User: The target is a transcriptional regulator with this sequence: MTTTDAAEAAGTETGPEEIVTDHDRGIHGYHHQKAEHLKRLRRIEGQVRGLQRMVDEDVYCIDILTQVSASTKALQSFALQLLEEHLRHCVADAAVKGGEEIDAKVEEATKAIARLLRT

The starting minibinder is: GLTIAQLLALIGLFFPAIRELFAKLPKTDEEREQAKKEAMGLMDEAIDTSDVDMTDEERREAKRKFRRQIREIFKR

In silico complex, binder last:
Amino acid sequence: MTTTDAAEAAGTETGPEEIVTDHDRGIHGYHHQKAEHLKRLRRIEGQVRGLQRMVDEDVYCIDILTQVSASTKALQSFALQLLEEHLRHCVADAAVKGGEEIDAKVEEATKAIARLLRT
Amino acid sequence: GLTIAQLLALIGLFFPAIRELFAKLPKTDEEREQAKKEAMGLMDEAIDTSDVDMTDEERREAKRKFRRQIREIFKR
């Protein structure tokens, strides 16, 4: 049995883009953001697959480096978006709980940004 | 201090200023110092022109808070 039923690998790529479904709509807001995050990551994955093809096709290395730079910037932008959402959540959560130290969370995000900038 | 609503609004002003910084990709010490000053200026201006309901004292506090965060980003 082969499990050629591995043919169910037929989920080759088309599925992920349509994963945002009704169950995501049952949850307010942040499931929608998860779908947007995965969509951005799939785009970046495509950029990396493009880099693989460029190497395989012996594309001039300087042109490959240009695409590497673009992918790096896309990952940095994604990371900043995650940090912004995280910080907003921490601040909103502190409002509900009344006990969390918001300044500590802001400092944590600042250090993460500093690390990202040094990359 | 600043209320939760004020902080949420200010975070929305802060991250665009940080994104501008990353778009410039400062490499030299001079470029990093200029980018730091520019980000602080953008944030100060956003605070001054925003519709966020803040007293003058609260605006000064917001500017101090976010200038400190920008300086921390550039430490080493």

Every structure and every effect on binding discussed here is computed rather than measured.

The first design combines p.Gly12Tyr and p.Ile73Tyr. Binder Gly12, in helix 1, grazes target Glu84 and Arg88, while Ile73, in helix 3, rests against target Ile113. What happens?

Expert: Predicted binding is much weaker, so the starting design remains the incumbent, the best so far. No reliable bound arrangement emerges. Either tyrosine could crowd the interface, but their effects cannot be separated.

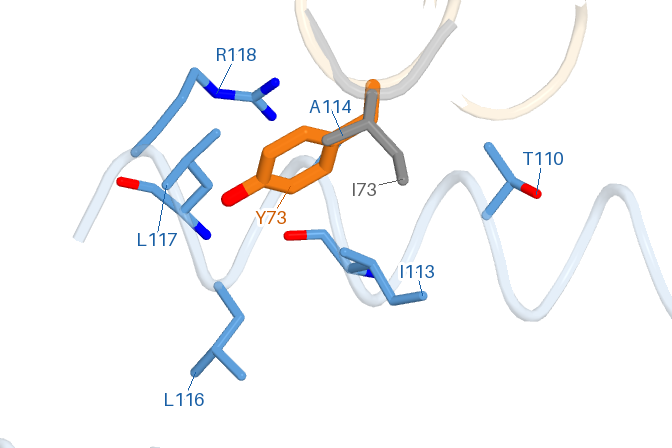
Binder p.Ile73Tyr, overlaid on the earlier pose, with the old side chain gray, the new one orange and target residues, including Ile113 and Leu117, blue. Here and below, any dashes link polar atoms that lie close in one sampled model; the text counts only contacts that most of the models share.

User: What about p.Asp44Glu with p.Gln69Ala? Asp44, in helix 2, has no consistent target contact. Gln69, in helix 3, lies against target Val106 and hydrogen-bonds to Thr110.

Expert: This pair is expected to hurt badly and is dropped. The binder cannot be placed with confidence. Alanine lacks the reach and the hydrogen-bonding amide of glutamine, a plausible cause, although Glu44 may contribute.

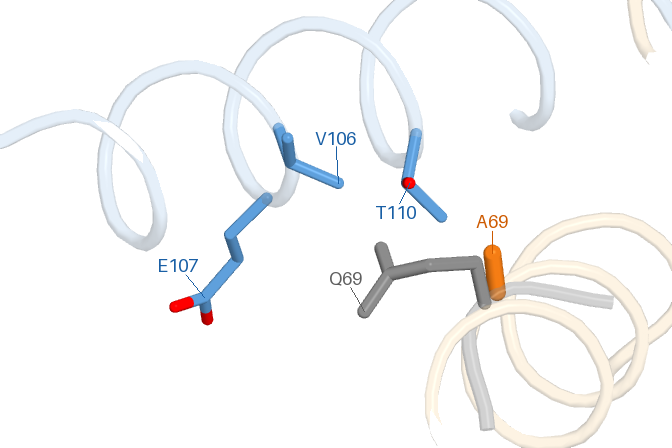
Binder p.Gln69Ala beside target Val106, Glu107 and Thr110.

User: Phe14, in helix 1, only brushes target Ile113. How does p.Phe14Trp fare on its own?

Expert: It makes predicted binding far weaker, and Phe14 stays. With no dependable pose, contacts offer no explanation. Perhaps the larger indole ring fits poorly at the interface edge or within the binder.

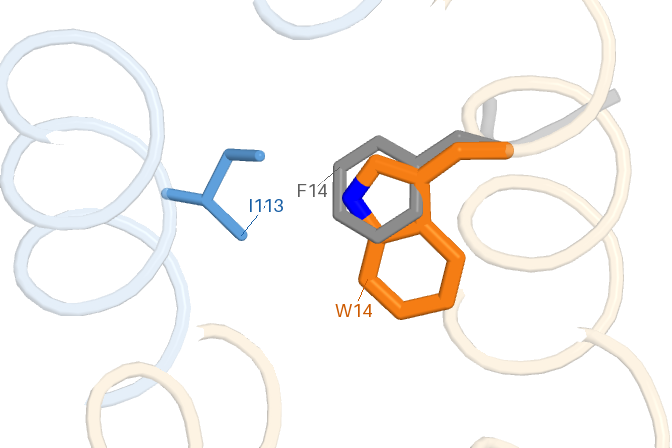
Binder p.Phe14Trp near target Ile113.

User: And p.Ala39Leu? Ala39 sits in helix 2, without lasting contact with the target.

Expert: Predicted binding is stronger, making this design the incumbent. Leu39 does not engage the target either, but binder Leu21 now meets target Leu117. The larger hydrophobic side chain may adjust how the binder's helices sit together, helping indirectly.

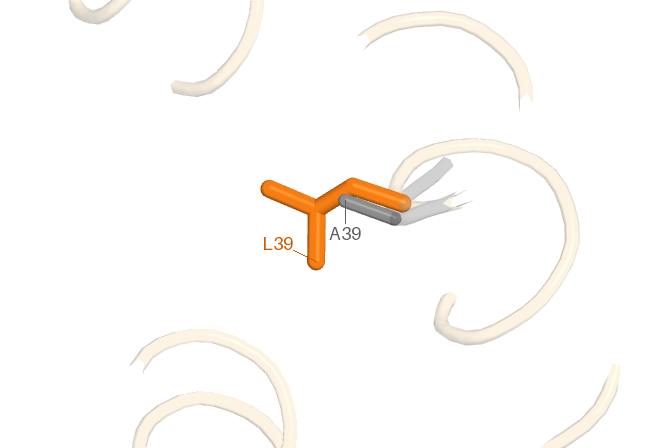
Binder p.Ala39Leu, with no target residue near enough to draw.

User: Next is p.Arg32Phe with p.Gln69Ser. Arg32, in helix 2, skims target Leu117, and Gln69 contacts target Val106 and Thr110. What is the result?

Expert: Expected binding falls sharply, so neither is kept. The bound position is uncertain. Serine can form hydrogen bonds but may be too short to stand in for glutamine, and exchanging a charge for a ring at position 32 could also matter.

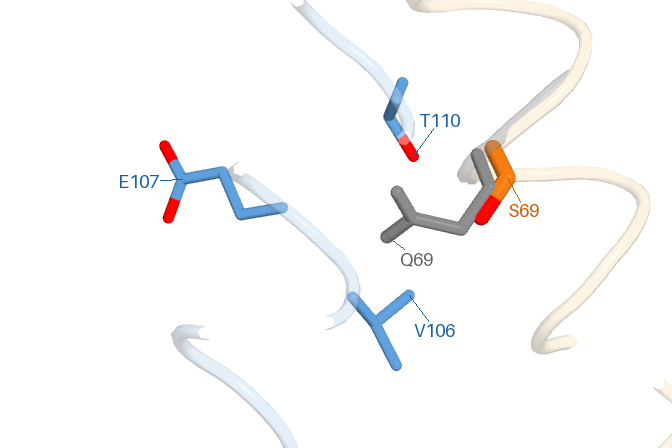
Binder p.Gln69Ser with target Val106, Glu107 and Thr110.

User: In helix 1, Ile4 sits against target Val91 and Ala95, and Phe22 nestles among target Leu80, Ile113, Leu116 and Leu117. What do p.Ile4Lys and p.Phe22Asp do together?

Expert: They are expected to hurt severely, and the incumbent stands. No convincing complex is predicted. Both put charge against hydrophobic patches, where it would probably lose its surrounding water without finding a compensating partner.

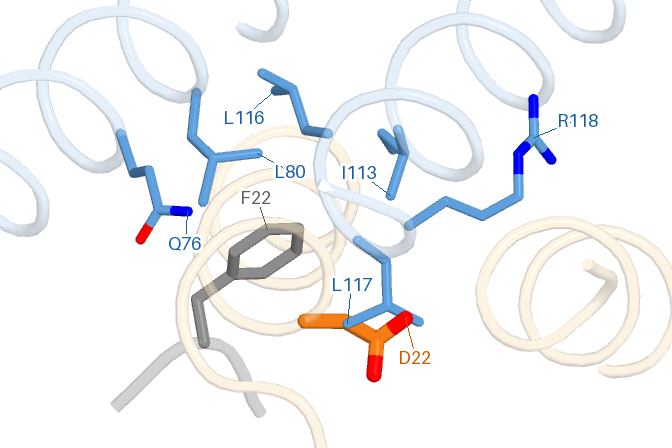
Binder p.Phe22Asp, overlaid on the earlier pose, among target Leu80, Ile113, Leu116 and Leu117.

User: Suppose the replacements are p.Ile4Leu and p.Gln69Ile, where Ile4 meets target Val91 and Ala95, and Gln69 meets target Val106 and Thr110?

Expert: Predicted binding is weaker, and both are set aside. Leu4 keeps its partners and adds target Ala94. Ile69 retains Val106 but cannot hydrogen-bond to Thr110. Binder Leu7 also loses target Ile102, while target Glu107 loses both its salt bridge to binder Arg68 and its like-charge approach to binder Glu72. The lost attractions may outweigh the gains, though neither replacement is isolated.

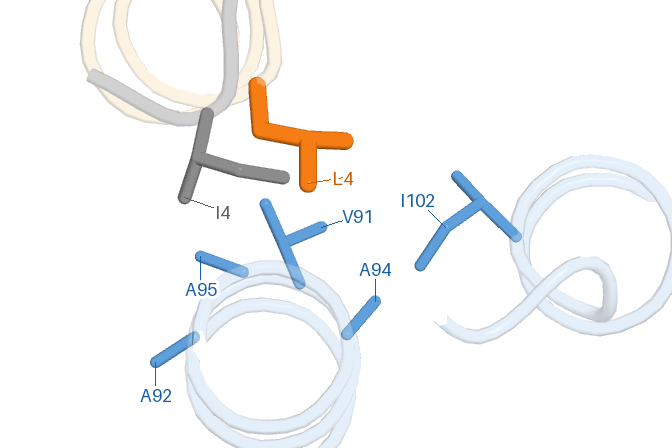
Binder p.Ile4Leu near target Val91, Ala94, Ala95 and Ile102.

User: How about p.Phe22Trp with p.Arg68His? Phe22 occupies the target patch of Leu80, Ile113, Leu116 and Leu117, and Arg68, in helix 3, pairs with target Glu107.

Expert: The design is predicted to bind far more weakly and is discarded. Its placement is unreliable. Tryptophan could overfill the space that phenylalanine occupies, while histidine, shorter than arginine and mostly neutral, is unlikely to preserve the salt bridge.

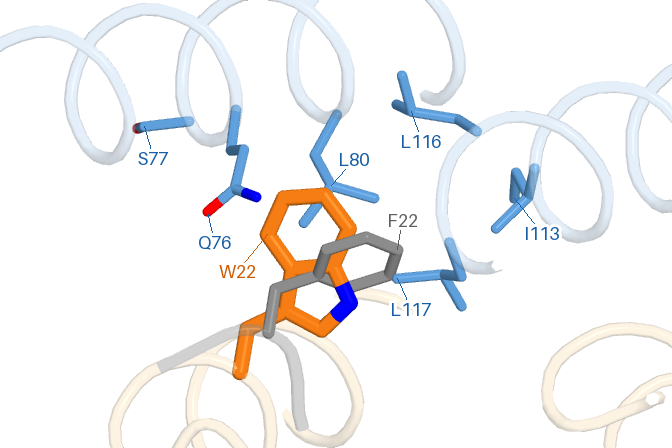
Binder p.Phe22Trp among target Leu80, Ile113, Leu116 and Leu117.

User: Another design has p.Ile18Tyr and p.Arg68Gln. Ile18, in helix 1, leans on target Leu80, and Arg68 has that salt bridge to Glu107. What follows?

Expert: Much weaker predicted binding, leaving the incumbent in place. There is no trustworthy pose to inspect. Tyrosine's bulk beside Leu80, the missing positive charge at binder position 68, or both could be responsible.

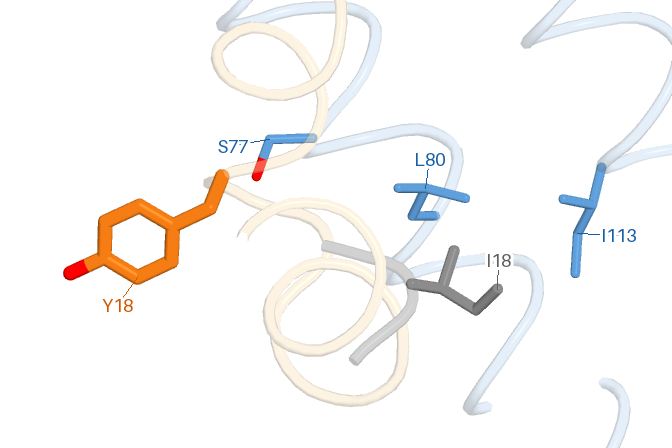
Binder p.Ile18Tyr, overlaid on the earlier pose, beside target Ser77, Leu80 and Ile113.

User: Consider p.Leu25Lys with p.Asp56Pro. Leu25, in a loop, lightly touches target Gln76. Asp56, in helix 3, has no regular target partner.

Expert: These are expected to help, and both enter the incumbent. Lys25 still only grazes Gln76, and Pro56 gains no steady partner, so contacts do not explain the improvement. Lysine may suit an exposed loop, and proline may steady the start of a helix.

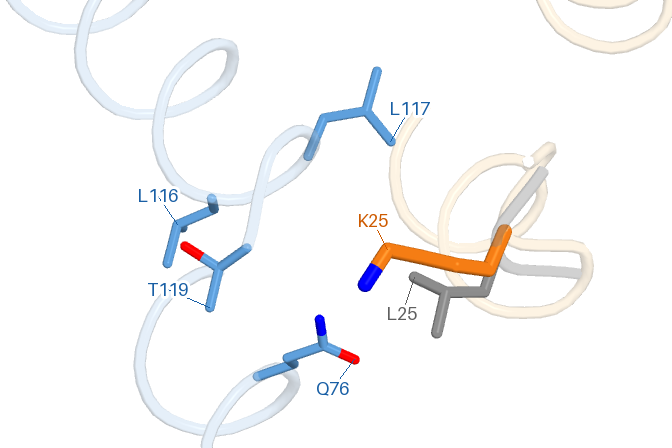
Binder p.Leu25Lys near target Gln76, Leu116, Leu117 and Thr119.

User: Phe15, in helix 1, presses against target Leu83, Glu84 and Ile113. What does p.Phe15Leu do?

Expert: Predicted binding becomes much weaker, so Phe15 is retained. The binder has no well-defined position on the target. Since leucine is also hydrophobic, the ring's size or flat shape probably matters.

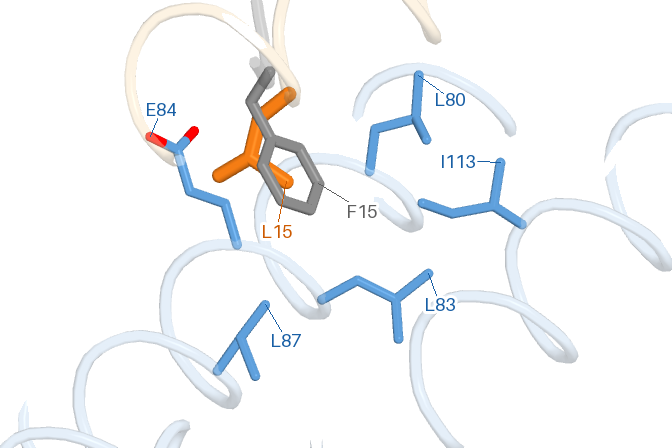
Binder p.Phe15Leu, overlaid on the earlier pose, with target Leu83, Glu84 and Ile113.

User: And p.Phe15Val, replacing the same ring between target Leu83, Glu84 and Ile113?

Expert: It too is expected to hurt greatly and is not kept. Again no credible complex appears. Valine is smaller still and less suited to helices. Both results suggest that this site needs phenylalanine's reach.

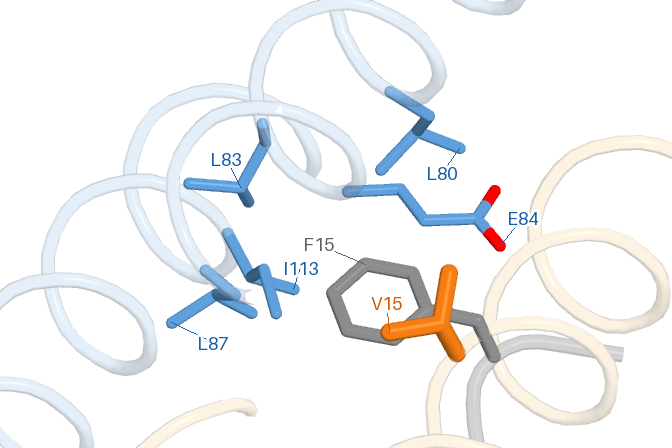
Binder p.Phe15Val facing target Leu83, Glu84 and Ile113.

User: What comes of p.Met40Lys with p.Glu72Gln? Met40, in helix 2, makes no persistent target contact, and Glu72, in helix 3, just reaches target Thr110 and Ala114.

Expert: Stronger predicted binding makes this the new incumbent. Lys40 stays out of steady contact, Gln72 brushes target Glu107, Thr110 and Ala114, and binder Ile11 picks up target Val91. Removing negative charge near Glu107 or an indirect effect of Lys40 could help, but this design cannot distinguish them.

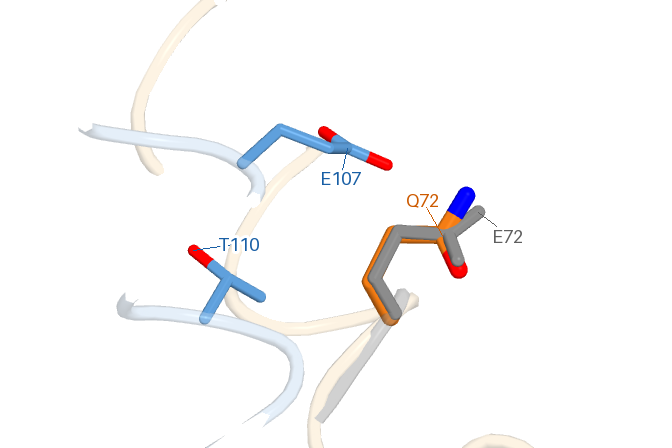
Binder p.Glu72Gln beside target Glu107 and Thr110.

User: In helix 1, Leu8 contacts target Arg88 and Val91, and Ile18 now contacts target Leu80 and Ile113. How do p.Leu8Val and p.Ile18Val fare?

Expert: Binding is predicted to be weaker, so neither carries forward. Val8 keeps Val91 but loses Arg88, as binder Ile11 also loses Arg88. Val18 keeps its partners. Shorter side chains probably fit less snugly, although the blame cannot be divided.

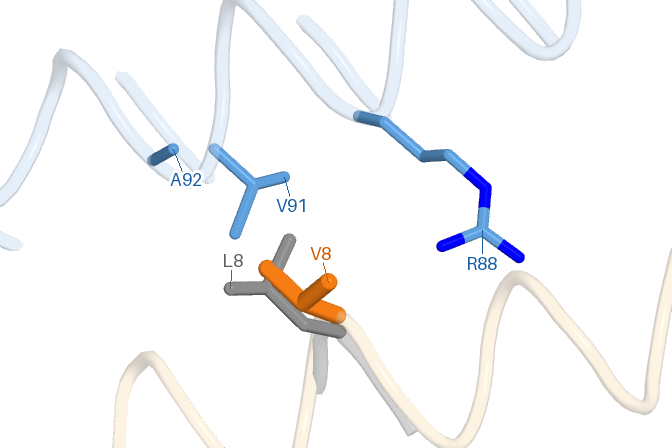
Binder p.Leu8Val near target Arg88, Val91 and Ala92.

User: In the incumbent, loop residue Lys25 hydrogen-bonds to the backbone of target Thr119. What about p.Lys25Tyr?

Expert: It is expected to hurt a great deal, and Lys25 stays. Tyr25 lies against target Lys73 instead of bonding to Thr119. Binder Phe22 gains target Gln76, while binder Ile11 loses target Arg88. A flexible, positive side chain probably suits the end of the target chain better than a rigid ring.

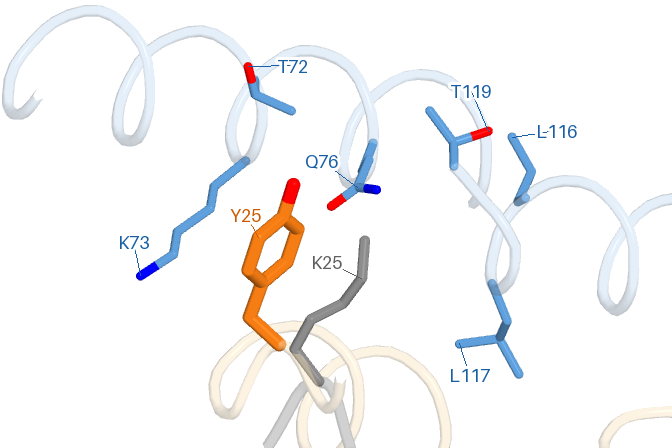
Binder p.Lys25Tyr with target Lys73, Gln76 and Thr119.

User: Neither Pro16, in helix 1, nor Leu42, in helix 2, consistently touches the target. What happens with p.Pro16Ala and p.Leu42Lys?

Expert: Predicted binding strengthens, and the incumbent takes both. Neither new residue has a steady target contact. However, binder Leu8 gains a backbone hydrogen bond to target Arg88, and Lys25 bonds to the backbone of target Leu116, while binder Ile11 loses Arg88. Removing proline may regularize helix 1, and lysine may suit the binder's surface, but their shares are unknown.

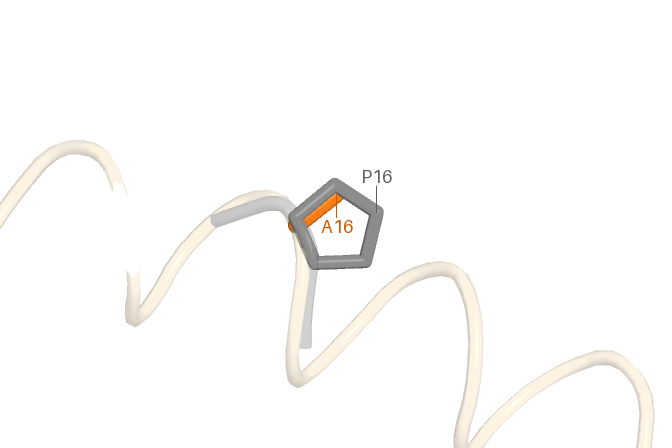
Binder p.Pro16Ala, with no target residue within drawing range.

User: Take p.Ile18Val with p.Arg19Val, both in helix 1. Ile18 rests on target Leu80 and Ile113, and Arg19 forms a salt bridge with target Glu84.

Expert: This design has far weaker predicted binding and is dropped. Val18 merely skims Ile113, and Val19 touches Glu84 without a charge to pair with it. Binder Lys25 shifts to target Lys73, losing Leu116, Leu117 and Thr119. The missing salt bridge is a plausible cause, but Val18 appears in an earlier unfavorable pair and may contribute.

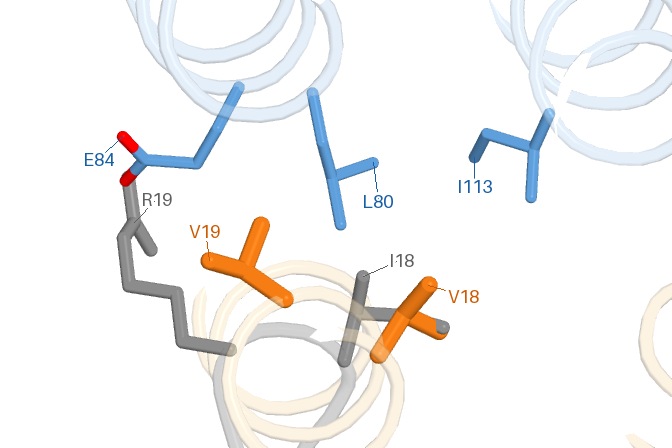
Binder p.Arg19Val and p.Ile18Val, with the old binder overlaid on the new pose, near target Leu80, Glu84 and Ile113.

User: Gln72, in helix 3, lightly contacts target Thr110 and Ala114. What does the reversal p.Gln72Glu do?

Expert: Predicted binding is essentially unchanged, and the incumbent keeps Gln72. Glu72 makes the same light contacts, although binder Leu8 loses its backbone hydrogen bond to target Arg88. Charge at position 72 seems to matter little here. That hints that Lys40 contributes to the earlier gain, though the surrounding sequence now differs.

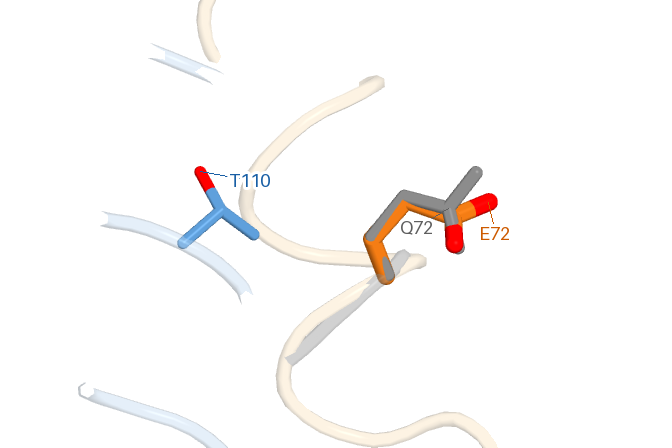
Binder p.Gln72Glu beside target Thr110.

User: Which design is best overall, and what does this target want?

Expert: The best design carries p.Pro16Ala, p.Leu25Lys, p.Ala39Leu, p.Met40Lys, p.Leu42Lys, p.Asp56Pro and p.Glu72Gln. Its predicted binding is far stronger than the starting design's, with a confidently modelled interface.

Its sequence is: GLTIAQLLALIGLFFAAIRELFAKKPKTDEEREQAKKELKGKMDEAIDTSDVDMTPEERREAKRKFRRQIRQIFKR

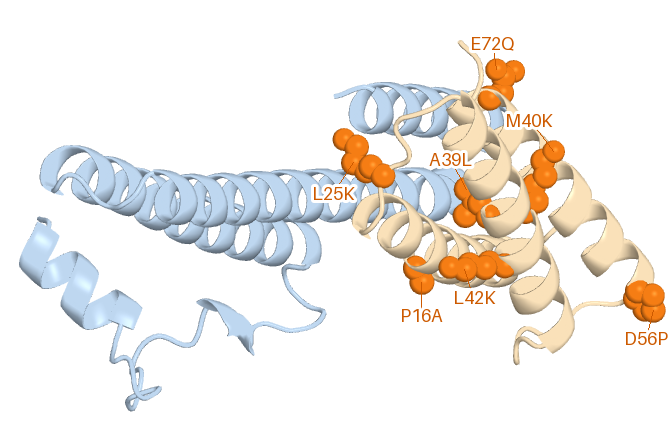
The whole complex, with the target pale blue, the binder pale orange and side chains that differ from the start as orange spheres.

The predictions favor a closely fitted hydrophobic face on binder helix 1. Aliphatic Ile4, Leu7, Leu8 and Ile11 cover target Leu87, Val91, Ala95 and Ile102. Binder Phe15, Ile18, Leu21 and Phe22, joined by Ile73 and Phe74 from helix 3, cover target Leu80, Leu83, Ile113, Leu116 and Leu117.

Around that face they favor long polar side chains: binder Arg19 pairs with target Glu84, Gln69 bonds to target Thr110, and Lys25 reaches target Gln76 and the backbone of Leu116 and Thr119. Binder Lys65 also pairs with target Asp103, though it is never varied.

Single replacements support Phe14, Phe15, Lys25 and Leu39 over the alternatives tried, while most other evidence comes from pairs. Every predicted gain includes a replacement away from the interface, so the supporting fold deserves attention. The predictions argue against shrinking the hydrophobic contacts, crowding them with larger rings, placing charge among them, or removing the polar links around them.